The surface of the guanine nucleotide exchange factor MSS4 poses a mixed chemical problem. Hydrophobic side chains from loops and strands lie among charged groups and exposed backbone, so a binder has to cover the former without stranding the latter. The effects described here, like the structures behind them, are computed for the interface rather than measured.

The target sequence is: MEPAEQPSELVSAEGRNRKAVLCQRCGSRVLQPGTALFSRRQLFLPSMRKKPALSDGSNPDGDLLQEHWLVEDMFIFENVGFTKDVGNIKFLVCADCEIGPIGWHCLDDKNSFYVALERVSHE

The starting design, an 86-residue minibinder that meets it mainly through helices 3 and 4, is: QQVFFSSDFDEAEARRFEERMEEALAKAARYMSEEDAERFRYLIRRIYSPEEAEFFLRFLERVESGVPEKRLRSLLRMFEMMILNR

Computed backbone of the complex, before any changes:
Amino acid sequence: MEPAEQPSELVSAEGRNRKAVLCQRCGSRVLQPGTALFSRRQLFLPSMRKKPALSDGSNPDGDLLQEHWLVEDMFIFENVGFTKDVGNIKFLVCADCEIGPIGWHCLDDKNSFYVALERVSHE
Amino acid sequence: QQVFFSSDFDEAEARRFEERMEEALAKAARYMSEEDAERFRYLIRRIYSPEEAEFFLRFLERVESGVPEKRLRSLLRMFEMMILNR
Repeated sequence: MEPAEQPSELVSAEGRNRKAVLCQRCGSRVLQPGTALFSRRQLFLPSMRKKPALSDGSNPDGDLLQEHWLVEDMFIFENVGFTKDVGNIKFLVCADCEIGPIGWHCLDDKNSFYVALERVSHE
Repeated sequence: QQVFFSSDFDEAEARRFEERMEEALAKAARYMSEEDAERFRYLIRRIYSPEEAEFFLRFLERVESGVPEKRLRSLLRMFEMMILNR
């Protein structure tokens, strides 16, 4: 296993993703290089699985993840899908293979979508 | 054609958004297949909030300004998952 890429290798001087962001399972492109901002924010994401169907988020295992690509306009994504609402949250998935959650979106904050660095590949 | 809106809209506001969405779709339909236009007509009836309506309108504006077919597919899929997964 290669050592995890450090944020400085993935993050430009302007704070943006140096590399394309891809689905770990199918390689579908989620974000082009330079299109998102690195953001350190603690967010809970349920464990990865195909076609996550979350009812309220109180039951599933998951991770508190600290490092995310912040996307400030939904139309920046090349390809992303969404789970059903869990309270005020939609989780993000790969639109092609539906594995996820790979990200997090608060419905009250319309212009903020977070993609977890640990849940995606960078190429 | 009617758009079903939640209690977050008043009736006059909902009617104005519906009219805007229908007008935008009519313009954008010239740049897509009939099958795609029907998918958008189906989705327009399932928009529940002003925020979803604004996303729909911005999407159609991009179609009018020209997008590759592959990009149209991706945007339509993304919008479908947003609207139908509630």

Round 1 makes R58H+F79L+M82F. Binder Arg58 pairs with target Asp73 and rests on Phe75, binder Phe79 has no steady contact, and binder Met82 lies against target Met74 and Phe82. Carrying these replacements, the binder is predicted to interact more strongly than the start, and it becomes the running best. His58 hydrogen-bonds to Asp73 and still covers Phe75, while Leu79 only grazes the target. The binder's new Phe82 adds target Lys90, His105, Leu107 and Phe113, plus a backbone hydrogen bond to Lys90. Filling this pocket plausibly helps, though the three changes are not separated.

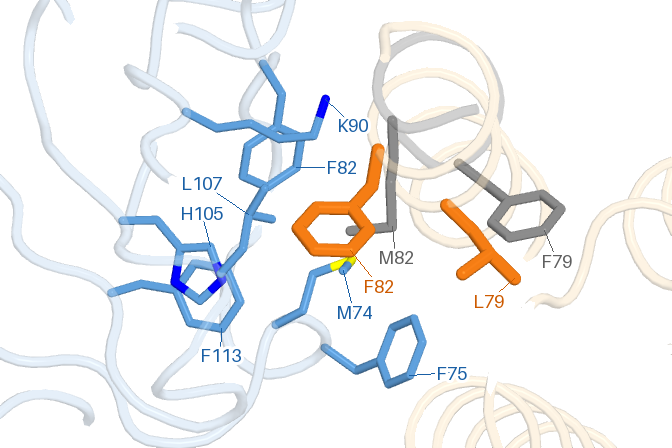
M82F and F79L near target Met74, Phe75, Phe82 and Lys90, with old side chains gray, new ones orange and target residues blue. These views use one predicted model apiece and draw its polar contacts as dashes; a bond that most other predictions lack is treated as absent in the text.

Round 2, L79E+F82Y, alters the binder's lightly touching Leu79 and its pocket-filling Phe82. The predicted interaction is greatly weakened, and no reliable pose emerges. A carboxylate and a hydroxyl may be costly to bury in such greasy surroundings.

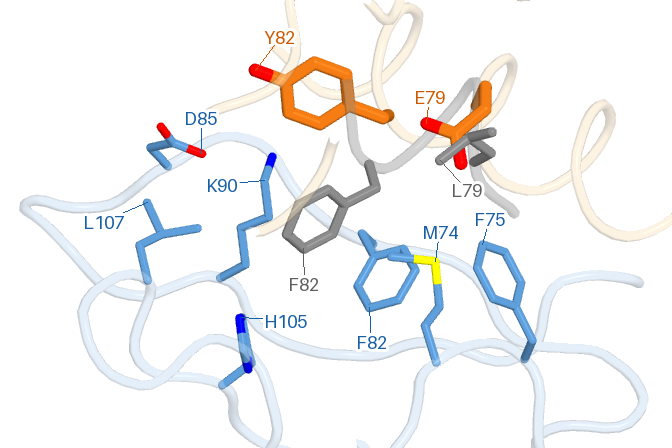
F82Y and L79E laid onto the earlier pose, near target Met74, Phe75, Phe82 and His105.

Round 3 is F59M+R77L+N85Q. Binder Phe59 rests on target Phe75, Arg77 grazes target Ala95, and Asn85 touches target Lys84 and hydrogen-bonds to Lys90 and the Phe82 backbone. This is likely a poorer binder than the running best. Met59 and Leu77 pack against the same partners, but Gln85 keeps only the Lys90 bond, perhaps because its longer side chain overshoots the target backbone.

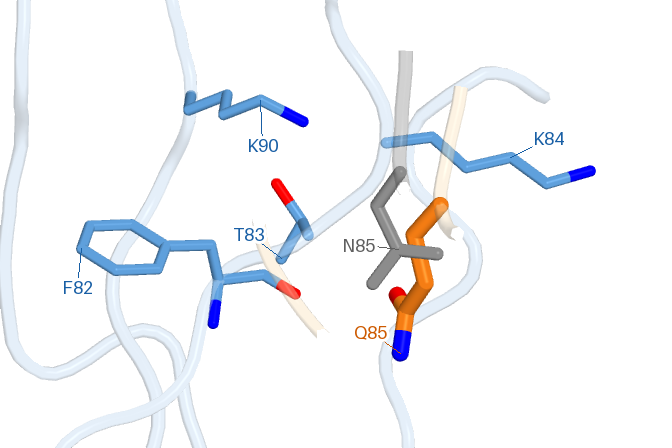
N85Q beside target Phe82, Lys84 and Lys90.

Round 4 brings F5W+F59L+M81T. The binder's loop residue Phe5 has no steady contact, Phe59 touches target Phe75, and Met81 covers target Gly81 and Phe82. These leave a much stronger predicted binder, the new running best. Trp5 reaches target Leu107, Leu59 retains Phe75, Thr81 makes only light contact, and binder Glu54 gains a salt bridge to target Lys110. These modest changes do not readily explain so large a gain.

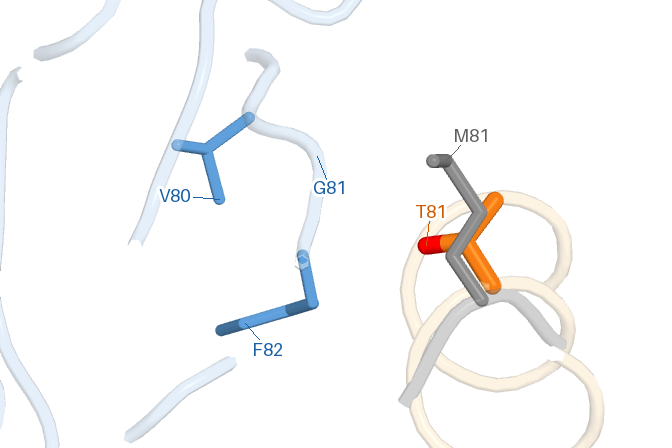
M81T beside target Val80, Gly81 and Phe82.

Round 5, E54Y+F55D+R62D, changes helix 3, where Glu54 pairs with target Lys110, Phe55 lies on target Met74 and Lys110, and Arg62 pairs with target Asp73 and covers Phe75. The predicted effect is strongly unfavorable. Tyr54 and Asp62 find no steady partner, Asp55 sits near target Asp73, and binder His58 loses its contacts. Lost packing, lost salt bridges and charge repulsion probably compound one another.

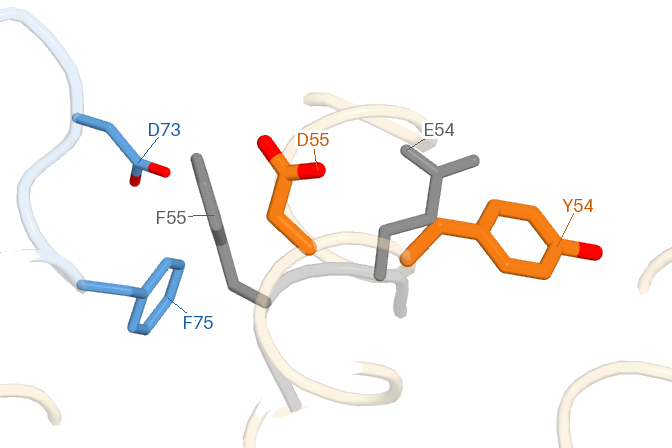
F55D and E54Y near target Asp73 and Phe75, with the old binder laid onto the new pose.

Round 6 tries E51Y+L59V+R77Q. Binder Glu51 hydrogen-bonds to target His105 and touches Lys110, Leu59 meets target Phe75, and Arg77 hydrogen-bonds to target Asn79. The binder's modelled hold is weaker. Tyr51 keeps both contacts and adds target Leu107, but Gln77 merely brushes Ala95, and Val59 loses Phe75, as do binder His58 and Leu79. Uncovering that ring is a likely cost.

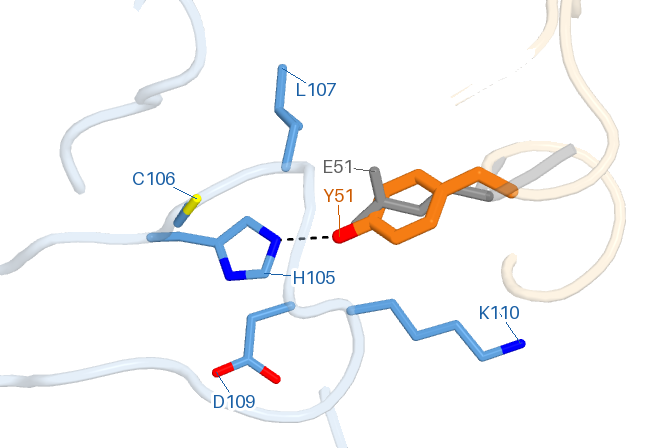
E51Y among target His105, Leu107 and Lys110.

Round 7 combines E51Y+L79W, replacing the binder glutamate beside target His105 and Lys110 and the leucine now resting on target Phe75. The variant is expected to interact more weakly than the running best. Tyr51 preserves its contacts and Trp79 adds target Met74, but binder Phe82 loses target His105. The added bulk may disturb its seating in the pocket.

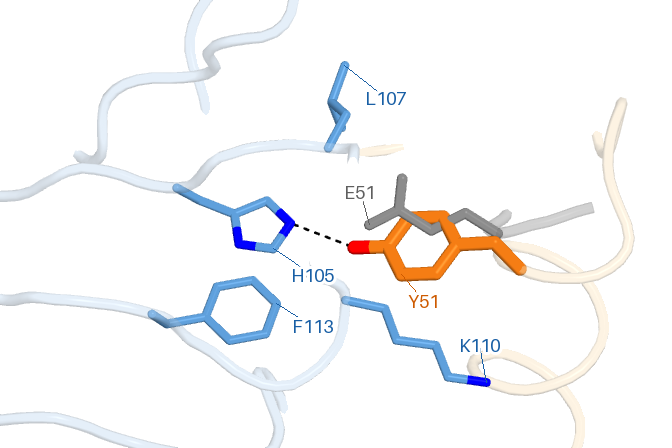
E51Y beside target His105, Leu107, Lys110 and Phe113.

Round 8, E51L+M78I, replaces the same glutamate and binder Met78, which lies on target Phe77, Asn79 and Val80. The predicted interaction is strengthened, and this becomes the running best. Leu51 gives up the His105 bond and packs against target Leu107 and Lys110. Ile78 exchanges Asn79 for target Met74, and binder Arg71 gains a hydrogen bond to the target Ile76 backbone. Both replacements seem to match nonpolar side chains to nonpolar surface.

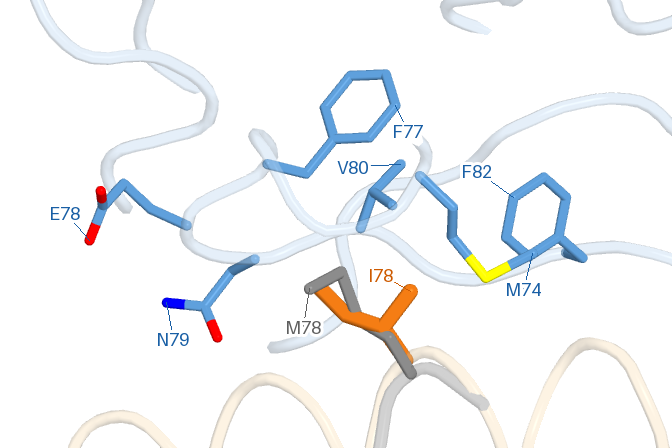
M78I among target Met74, Phe77, Asn79 and Val80.

Round 9 makes F4R+F55I+L79P. Binder Phe4 has no steady target contact, Phe55 spans target Met74, Lys110 and Phe113, and Leu79 touches target Phe75. This is likely a far poorer binder, and its placement is uncertain. Proline probably disrupts helix 4, and isoleucine may not span what the ring did.

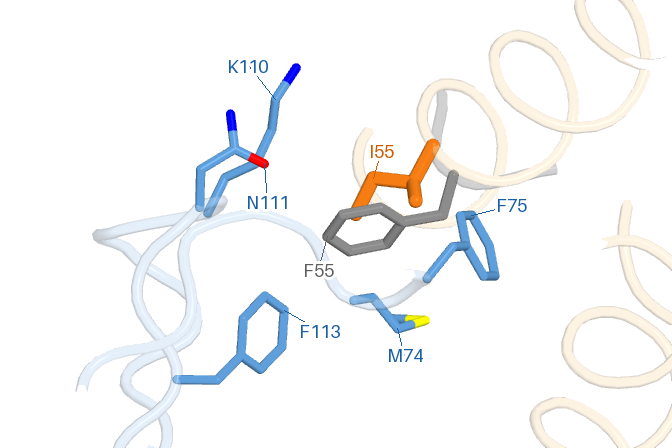
F55I laid onto the earlier pose, near target Met74, Lys110 and Phe113.

Round 10 is E54Q+F82I. Binder Glu54 now only grazes target Lys110, while binder Phe82 fills the pocket between target Met74, Phe82, Lys90, His105 and Leu107. The pair leaves a much weaker predicted binder with no dependable pose. Since Glu54 touches so little, losing the ring is the likelier cause.

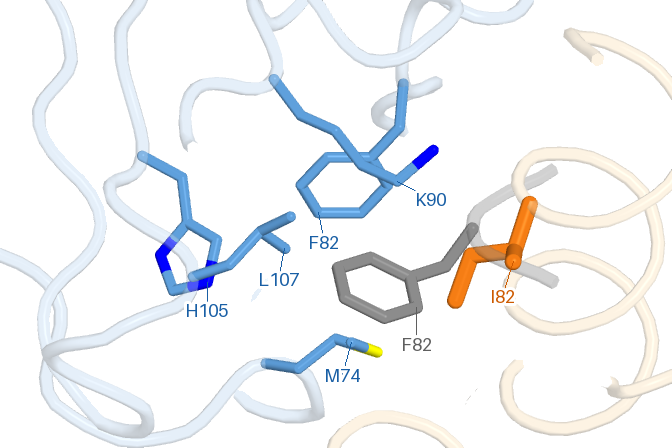
F82I laid onto the earlier pose, amid target Met74, Phe82, Lys90, His105 and Leu107.

Round 11, L59Y+L79Q+F82Y, changes two binder leucines on target Phe75 and the pocket phenylalanine. The computed effect is strongly unfavorable. Tyr59 still meets Phe75, Gln79 only brushes target Met74, and Tyr82 stays in the pocket but loses target His105. Added polarity at these hydrophobic positions may be responsible.

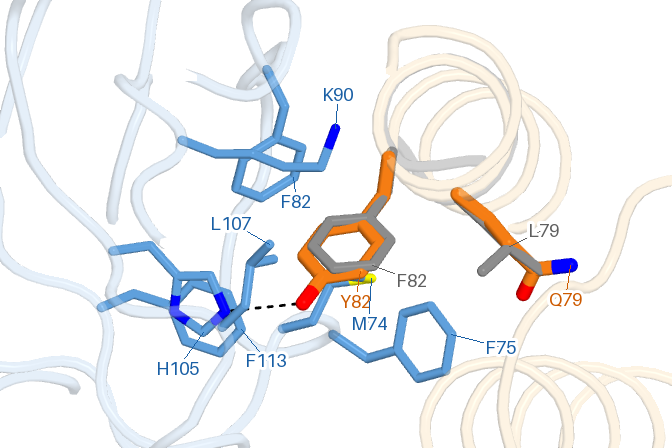
F82Y and L79Q near target Met74, Phe75, Phe82 and His105.

Round 12 introduces E54K+R62E+N85S. Binder Glu54 grazes target Lys110, Arg62 engages target Asp73 and Phe75, and Asn85 contacts target Phe82, Lys84 and Lys90. The predicted hold is weaker. Lys54 finds no partner, and Ser85 hydrogen-bonds to target Lys90 and the Thr83 backbone. Glu62 faces Asp73, probably turning attraction into repulsion.

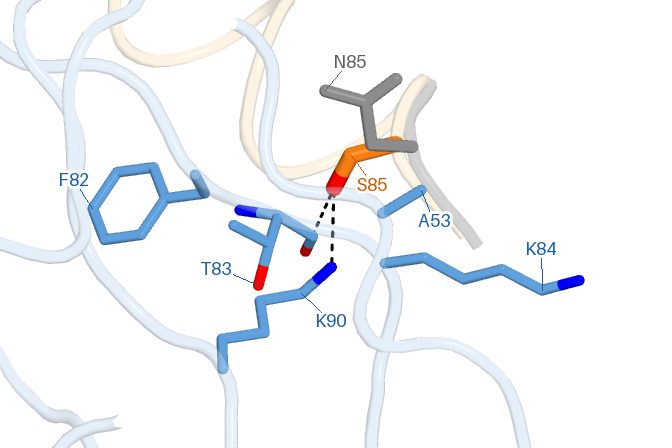
N85S beside target Phe82, Thr83, Lys84 and Lys90.

Round 13, E54Y+L79H+N85Q, revisits binder Glu54 near target Lys110, Leu79 on target Phe75, and Asn85 on the target Phe82 backbone. The modelled interaction is far weaker than that of the running best. Tyr54 packs on Lys110, but His79 moves to target Met74, Gln85 again misses the Phe82 backbone, and binder His58 loses target Asp73 and Phe75. These scattered losses probably add up.

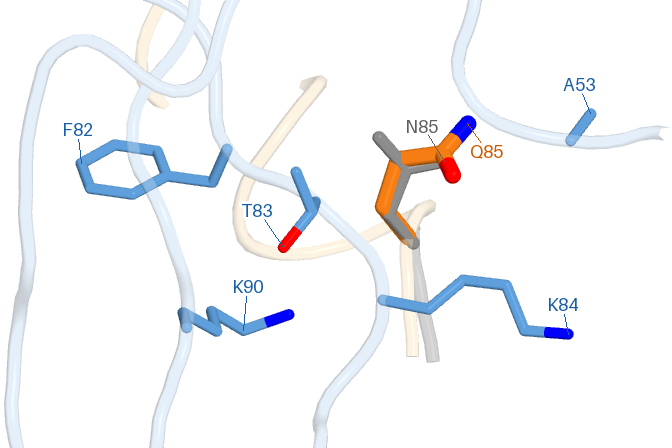
N85Q near target Phe82, Thr83, Lys84 and Lys90.

Round 14 makes E54R+H58N+F82L, replacing the binder's glutamate near target Lys110, its histidine on target Asp73 and Phe75, and its pocket phenylalanine. The predicted interaction is greatly weakened, leaving no trustworthy pose. Leucine may underfill the pocket, though the other replacements could also contribute.

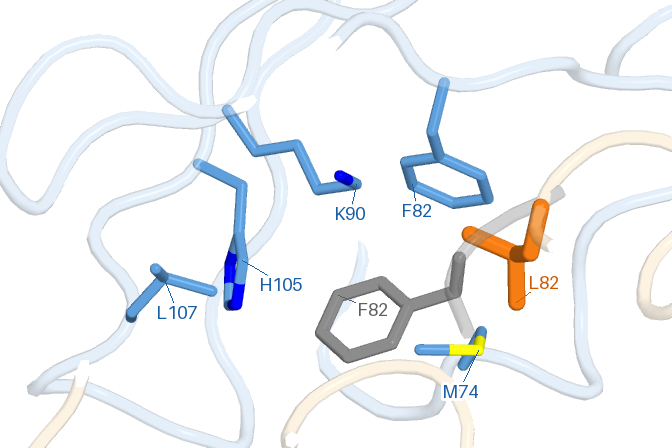
F82L amid target Met74, Phe82, Lys90, His105 and Leu107.

Round 15, L75Y+F82W, enlarges binder Leu75, which touches target Phe75, and the pocket phenylalanine. This is likely a much poorer binder. Tyr75 keeps its partner, and Trp82 reaches target Phe113 but loses the backbone bond to Lys90. Binder Leu51 also loses target Leu107, and Phe55 loses Lys110 and Phe113, suggesting that the larger rings push helix 3 aside.

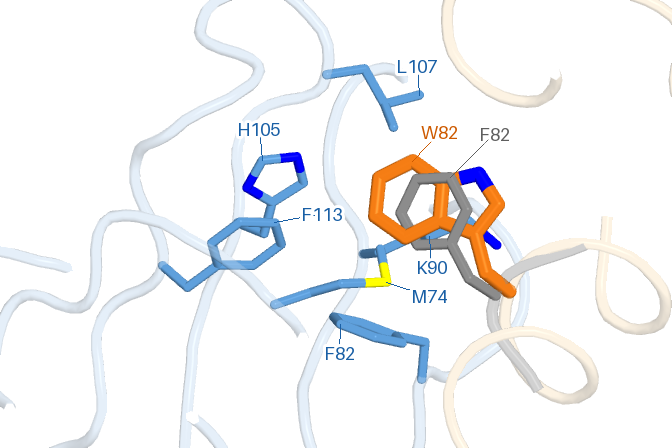
F82W amid target Met74, Phe82, Lys90, His105, Leu107 and Phe113.

Round 16 is F55Y+F82I+R86K. Binder Phe55 spans target Met74, Lys110 and Phe113, binder Phe82 occupies the pocket, and Arg86 brushes target Lys84 and Asp85. The result is a far weaker predicted binder in a different pose. Tyr55 shifts toward target Phe75, Val80 and Phe82, Ile82 only skims target Phe82 through Lys84, and Lys86 has no steady contact. Without its ring in the pocket, the binder apparently settles elsewhere.

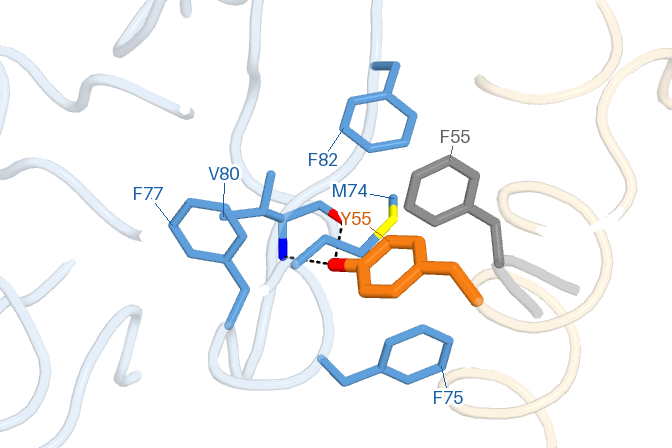
F55Y near target Met74, Phe75, Val80 and Phe82, with the old binder laid onto the new pose.

The best design overall comes from round 8 and carries F5W+E51L+R58H+F59L+M78I+F79L+M81T+M82F. Its interface is confidently modelled, and it is predicted to bind far better than the start.

Its sequence is: QQVFWSSDFDEAEARRFEERMEEALAKAARYMSEEDAERFRYLIRRIYSPLEAEFFLHLLERVESGVPEKRLRSLLRILETFILNR

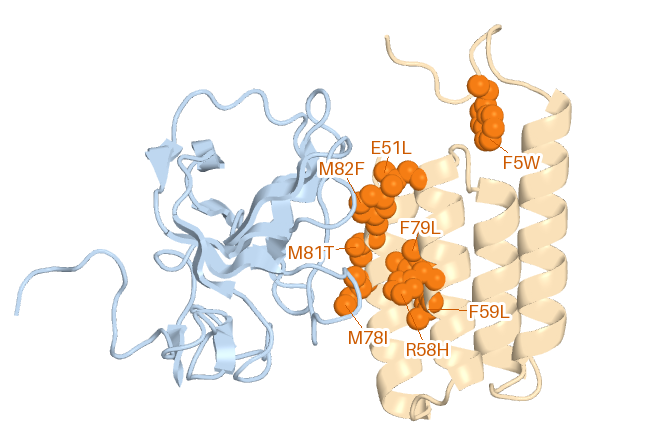
The whole final complex, with the target pale blue, the binder pale orange and side chains that differ from the start as orange spheres.

Because replacements always come in groups, the lessons are inferences. Above all, the predictions favor phenylalanine at binder position 82, in the pocket formed by target Met74, Phe82, Lys90, His105 and Leu107; every variant exchanging it for Tyr, Trp, Ile or Leu fares far worse. Around it they favor nonpolar packing: binder Phe55 and Ile78 on target Met74, binder Leu51 on target Leu107 and Lys110, and leucines at 59, 75 and 79 around target Phe75.

At the rim, they favor binder His58 and Arg62 facing target Asp73, binder Arg71 bonding to the target backbone from Phe75 to Phe77, binder Arg77 beside target Asn79 and Asp96, and the short binder side chains Thr81 and Asn85 against the backbone of target Phe82. They disfavor acids near target Asp73, polar or oversized side chains at binder position 79, and proline within helix 4.